# Fitting a nanobody to a LysR family transcriptional regulator

The site on this LysR family transcriptional regulator from Streptomyces posed a mixed chemical problem. A binder had to cover small and aliphatic side chains on helices while accommodating hydroxyl groups, exposed backbone and a loop arginine. All structures and effects described here were computed predictions and may not match real binding.

Target sequence: MLDVRRLNMLRTVAARGSITAAAHSLDLTAGAVSQQLAALRNDVGVDLLRPDGRTVTLTEAGRVLVEHADRILAAVREAESAVAAVKGSVGTATTLAALPSTVSRIVAPALTALGAQHPLLTVTCLVTDRAQLRELALGTVDVVLGQRYQHLPEATPQGVEISPLVD

Starting nanobody (VHH): QVQLQESGGGLVQPGGSLRLSCAASGRTSSLNARSWFRQAPGKEREFVAVARLFLGWPFYADSVQGRFTVSRDDAKNTVYLQMNSLKPEDTAVYYCAIGDWDDDNEDDYYWGQGTQVTVSS

Numbering is sequential along each chain, not an antibody scheme. Each mutant was compared with the parent sequence, meaning the best design up to that point.

## 1. Trp57Tyr

The binder's Trp57, in CDR2, rested against target Pro51. With tyrosine there, predicted affinity was compromised, and tryptophan stayed. The mutant could not be placed reliably on the target, perhaps because the smaller ring covered the proline less well.

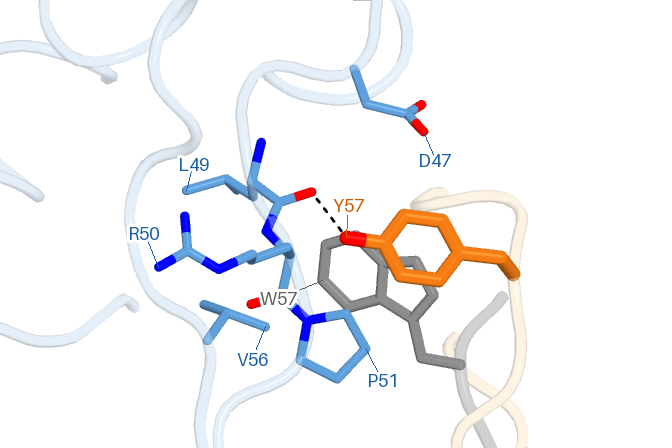
Trp57Tyr near target Leu49, Pro51 and Val56, with the old side chain gray, the new one orange and target residues blue. The close-ups each come from a single predicted structure, whose polar contacts are dashed; some don't hold up in repeat predictions, and the text doesn't count them.

## 2. Asn32Asp

Asn32 in the binder's CDR1 touched target Ala30 and hydrogen-bonded to Ser34. With aspartate, recognition was expected to continue about unaltered, and the replacement was not adopted. The similarly shaped side chain kept the Ser34 bond. Binder Phe47 reached target Arg54, possibly offsetting contacts lost by binder Ser30 and Arg52.

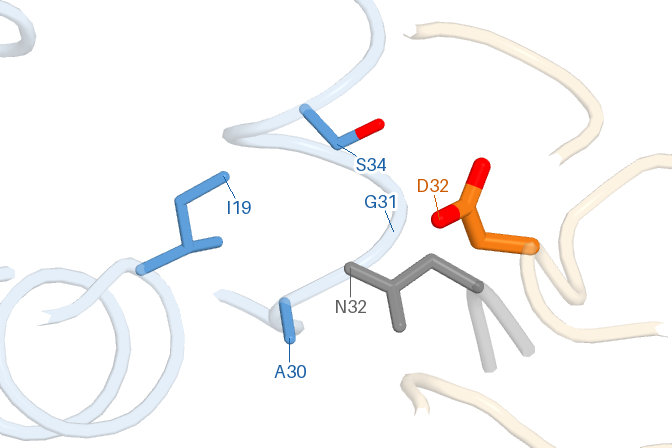
Asn32Asp with target Ile19, Ala30, Gly31 and Ser34.

## 3. Phe54Leu

The CDR2 residue Phe54 lay along a target helix at Gly31, Ser34 and Gln35. The modelled outcome for leucine was a large loss, so phenylalanine remained. No dependable binding geometry emerged. A flat ring probably suited the shallow surface around a glycine better than a branched chain did.

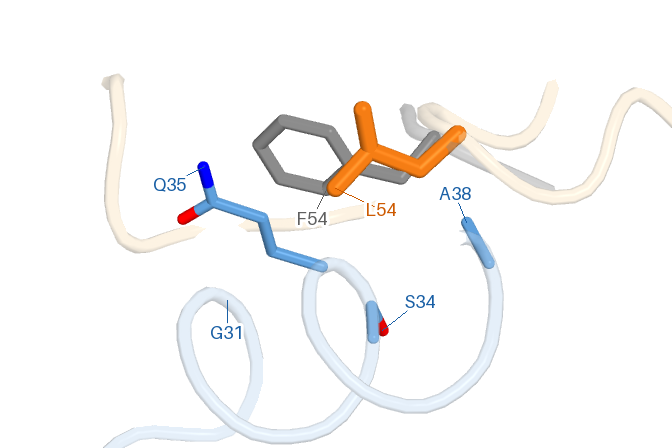
Phe54Leu with target Gly31, Ser34, Gln35 and Ala38.

## 4. Tyr109Phe

Tyr109 in CDR3 hydrogen-bonded to target Arg54. Relative to the parent sequence, phenylalanine made the predicted interaction far weaker and was rejected. The arrangement of the complex became uncertain. Since only the hydroxyl had been removed, its bond to the arginine was the likely missing element.

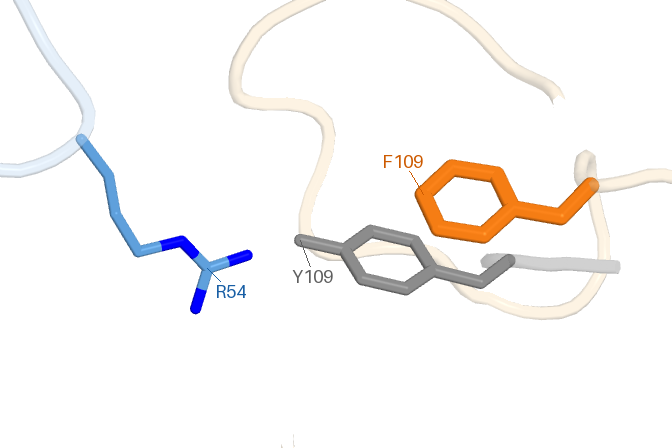
Tyr109Phe with target Arg54.

## 5. Ser30Leu

Ser30 in CDR1 touched target Thr29 and shared a backbone-to-backbone hydrogen bond with Gly31. The computed verdict on the leucine mutant was an impaired binder, and serine was retained. No trustworthy placement was found, but a bulkier side chain may have hindered the close approach of the two backbones.

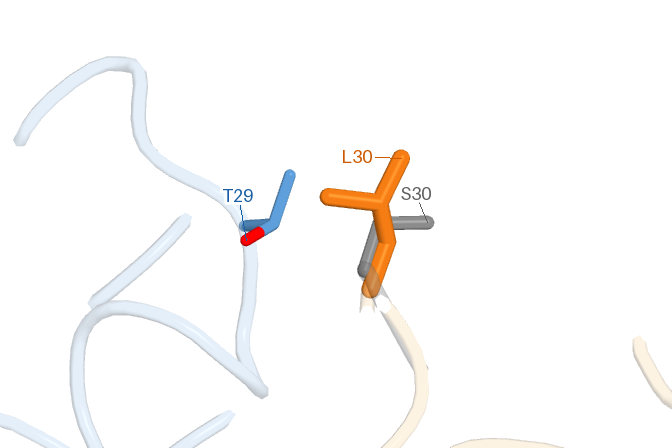
Ser30Leu with target Thr29.

## 6. Tyr109Val

Valine replaced binder Tyr109, the hydrogen-bond partner of target Arg54. Predicted affinity was severely compromised, and the parent sequence stood. The mutant had no well-defined position on the target. Like phenylalanine, valine lacked a hydroxyl, which plausibly accounted for both results.

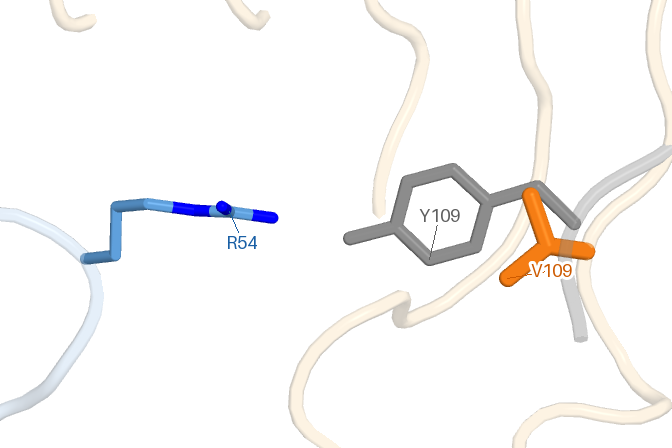
Tyr109Val laid onto the earlier design's pose, with target Arg54.

## 7. Leu31Phe

Leu31 in CDR1 made no consistent contact with the target. With phenylalanine, recognition was expected to improve, and this mutant became the parent sequence. The new ring only grazed target Gly31, while binder Phe47 came to rest on target Arg54. So light a touch hardly explained the gain, although the ring may have steadied its own loop.

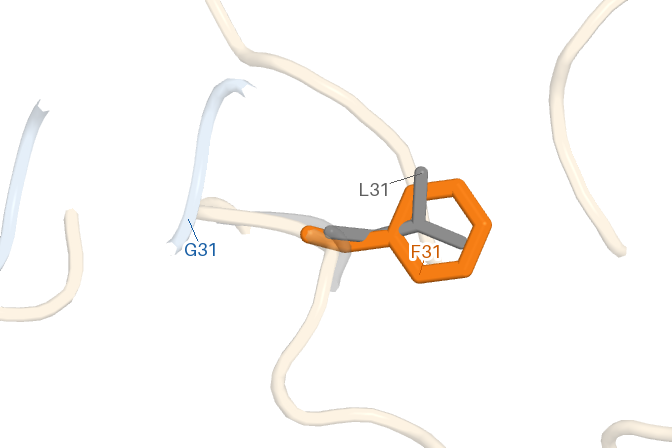
Leu31Phe with target Gly31.

## 8. Phe54Leu

In the parent sequence carrying Phe31, leucine again replaced binder Phe54, which still covered target Gly31, Ser34 and Gln35. The predicted outcome was a loss, and the replacement was dropped. Leucine kept Ser34 but left Gly31 and Gln35 for target Ile19, Leu37 and Ala38. Binder Leu55 shifted from target Leu37 to Pro51. The new hydrophobic contacts apparently did not make up for the ring's fit along the helix.

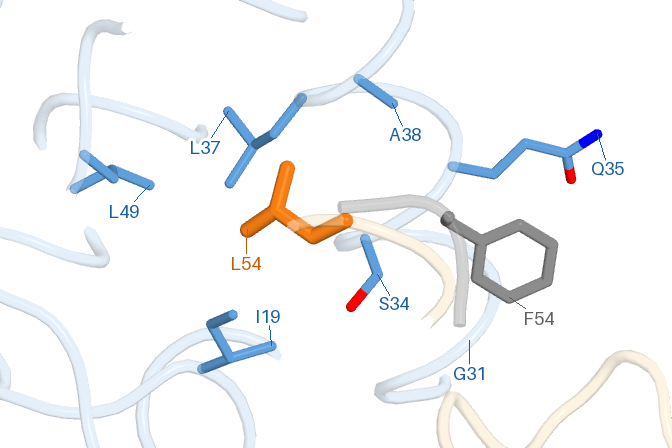
Phe54Leu with target Ile19, Gly31, Ser34, Gln35, Leu37 and Ala38.

## 9. Tyr109Leu

Binder Tyr109, still bonded to target Arg54, was changed to leucine. This made the modelled interaction far weaker than that of the parent sequence, so tyrosine stayed. No reliable complex was obtained. Aromatic and aliphatic replacements had now fared alike, suggesting that hydrophobic bulk could not stand in for the phenolic hydroxyl.

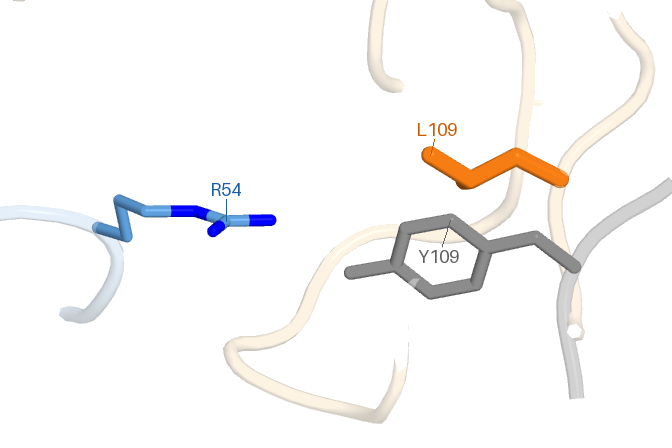
Tyr109Leu with target Arg54.

## 10. Trp101Ser

Trp101 in CDR3 leaned on target Ile19 and Val56. The serine mutant was predicted to be a greatly impaired binder and was discarded. Its placement was unresolved. Trading an indole for a small polar group probably removed surface that supported both the interface and the loop.

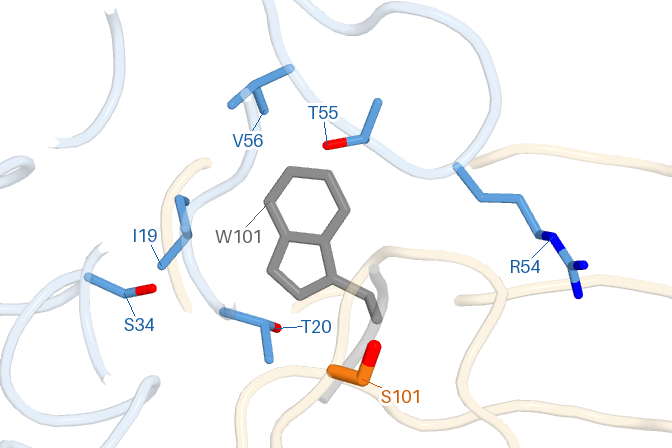
Trp101Ser with target Ile19, Arg54, Thr55 and Val56.

## 11. Arg52Gln

Arg52 in CDR2 hydrogen-bonded to the backbone of target Gly53 and lay against target Arg54. With glutamine, predicted affinity improved, and the replacement joined Phe31 in the parent sequence.

Gln52 bonded to target Ser34 instead. The backbones of binder Ser29 and Trp101 gained hydrogen bonds to target Gln35 and Arg54, respectively. Trp101 meanwhile left target Ile19 and Val56, and binder Phe47 left Arg54. The neutral amide may have helped both by pairing with the serine and by removing a positive charge from beside the target's arginine.

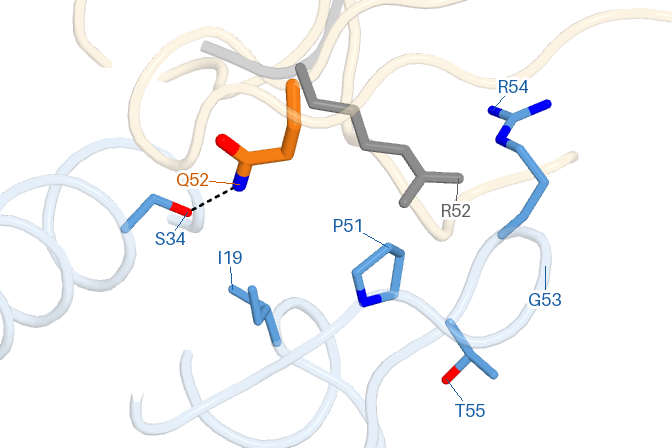
Arg52Gln with target Ser34, Gly53 and Arg54.

## 12. Asp108Tyr

Asp108 in CDR3 had no lasting contact with the target. With tyrosine, recognition was expected to deteriorate sharply, and aspartate was kept. Tyrosine found no steady partner either. Binder Asp103 and Asp104 gained contacts, but binder Asn32 and Gln52 lost their bonds to target Ser34, as did binder Ser29 to target Gln35. The effect seemed indirect, perhaps a reshaping of CDR3 that tilted the nanobody.

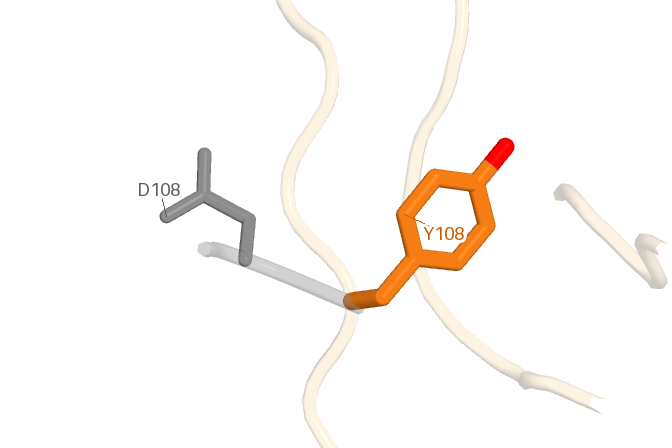
Asp108Tyr, with no target residue close enough to be drawn.

## 13. Asp100Gly

Asp100 in CDR3 sat against target Ala30. The computed outcome for glycine was a large loss, leaving the parent sequence unchanged. No credible binding arrangement appeared. Glycine removed the contacting side chain and may also have loosened the loop that presented binder Trp101 and Asp102.

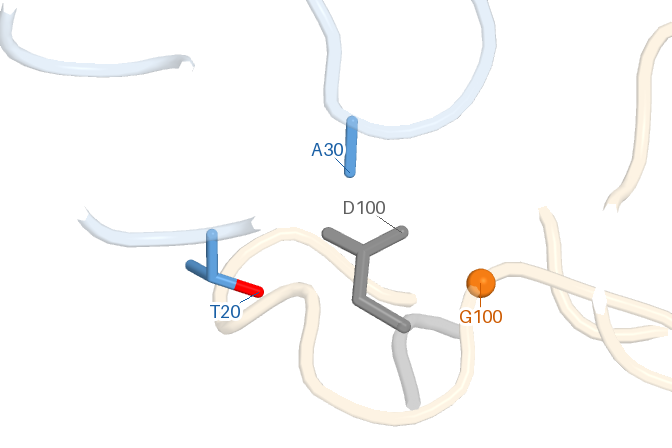
Asp100Gly with target Thr20 and Ala30.

## 14. Phe54Ile

Isoleucine replaced the binder's Phe54, the ring over target Gly31, Ser34 and Gln35. The predicted interaction became far weaker than the parent sequence's, and the mutant was set aside. Isoleucine touched target Ile19, Ser34, Leu37 and Leu49, while the hydrogen bonds from binder Ser29 and Gln52 disappeared. As with leucine, Gly31 and Gln35 were abandoned, suggesting that ring shape mattered more than hydrophobicity alone.

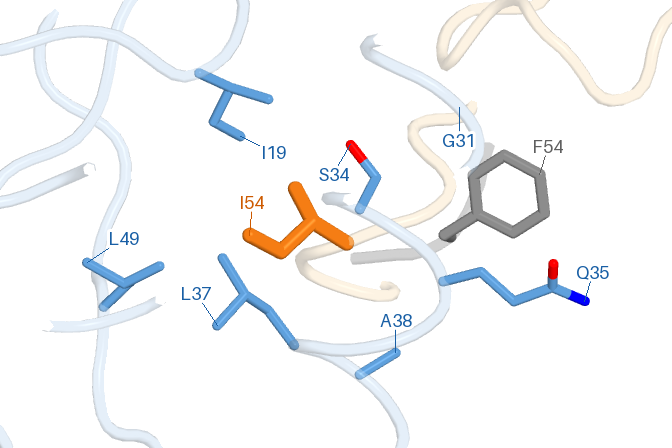
Phe54Ile with target Ile19, Gly31, Ser34, Gln35, Leu37 and Leu49.

## 15. Arg34Met

The binder's Arg34, in CDR1, did not steadily touch the target. The predicted verdict on the methionine mutant was an improved binder, and it was carried forward. Methionine made no steady contact either, so the contacts did not explain the gain. Better packing within the nanobody was one possibility.

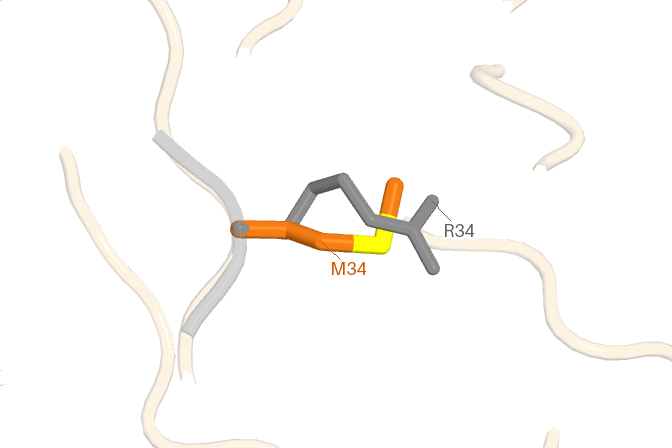
Arg34Met, with no target residue close enough to be drawn.

## What the predictions favored

The best design combined Leu31Phe/Arg34Met/Arg52Gln and was predicted to bind far better than the starting nanobody, with a confidently modelled interface.

Final sequence: QVQLQESGGGLVQPGGSLRLSCAASGRTSSFNAMSWFRQAPGKEREFVAVAQLFLGWPFYADSVQGRFTVSRDDAKNTVYLQMNSLKPEDTAVYYCAIGDWDDDNEDDYYWGQGTQVTVSS

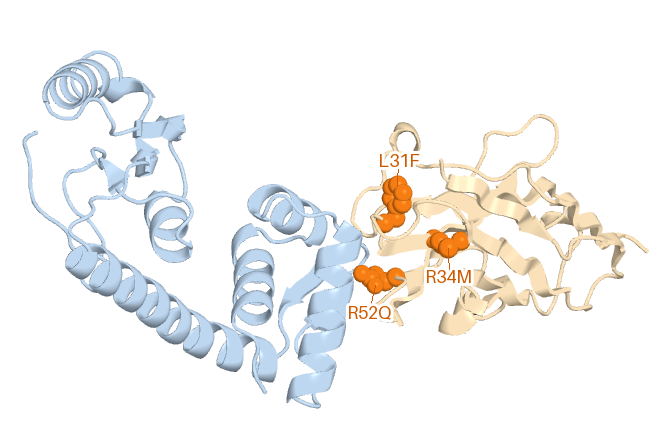
The whole final complex, with the target pale blue, the binder pale orange and side chains that differ from the start as orange spheres.

The predictions favored large aromatics at the heart of the interface: binder Phe54 along target Gly31, Ser34 and Gln35, Trp57 over the strands around target Pro51, and Trp101 against target Arg54. Binder Leu55 and Phe59 extended this surface but were never varied.

Polar groups supplied the rest. Binder Asn32 and Gln52 bonded to target Ser34, with aspartate tolerated at position 32. Binder Asp102, also untested, bonded to target Ile19 and Thr20. Serine was preferred to leucine at binder position 30, and aspartate to glycine at 100. Position 109 favored tyrosine in every comparison, although its bond to target Arg54 was not among the final contacts.

The changes to avoid were shrinking the interface aromatics, removing the Tyr109 hydroxyl and putting tyrosine at binder position 108. Positions with little direct contact still mattered, as the predicted preference for binder Phe31 and Met34 showed, and neutral side chains were favored over arginine at both 34 and 52.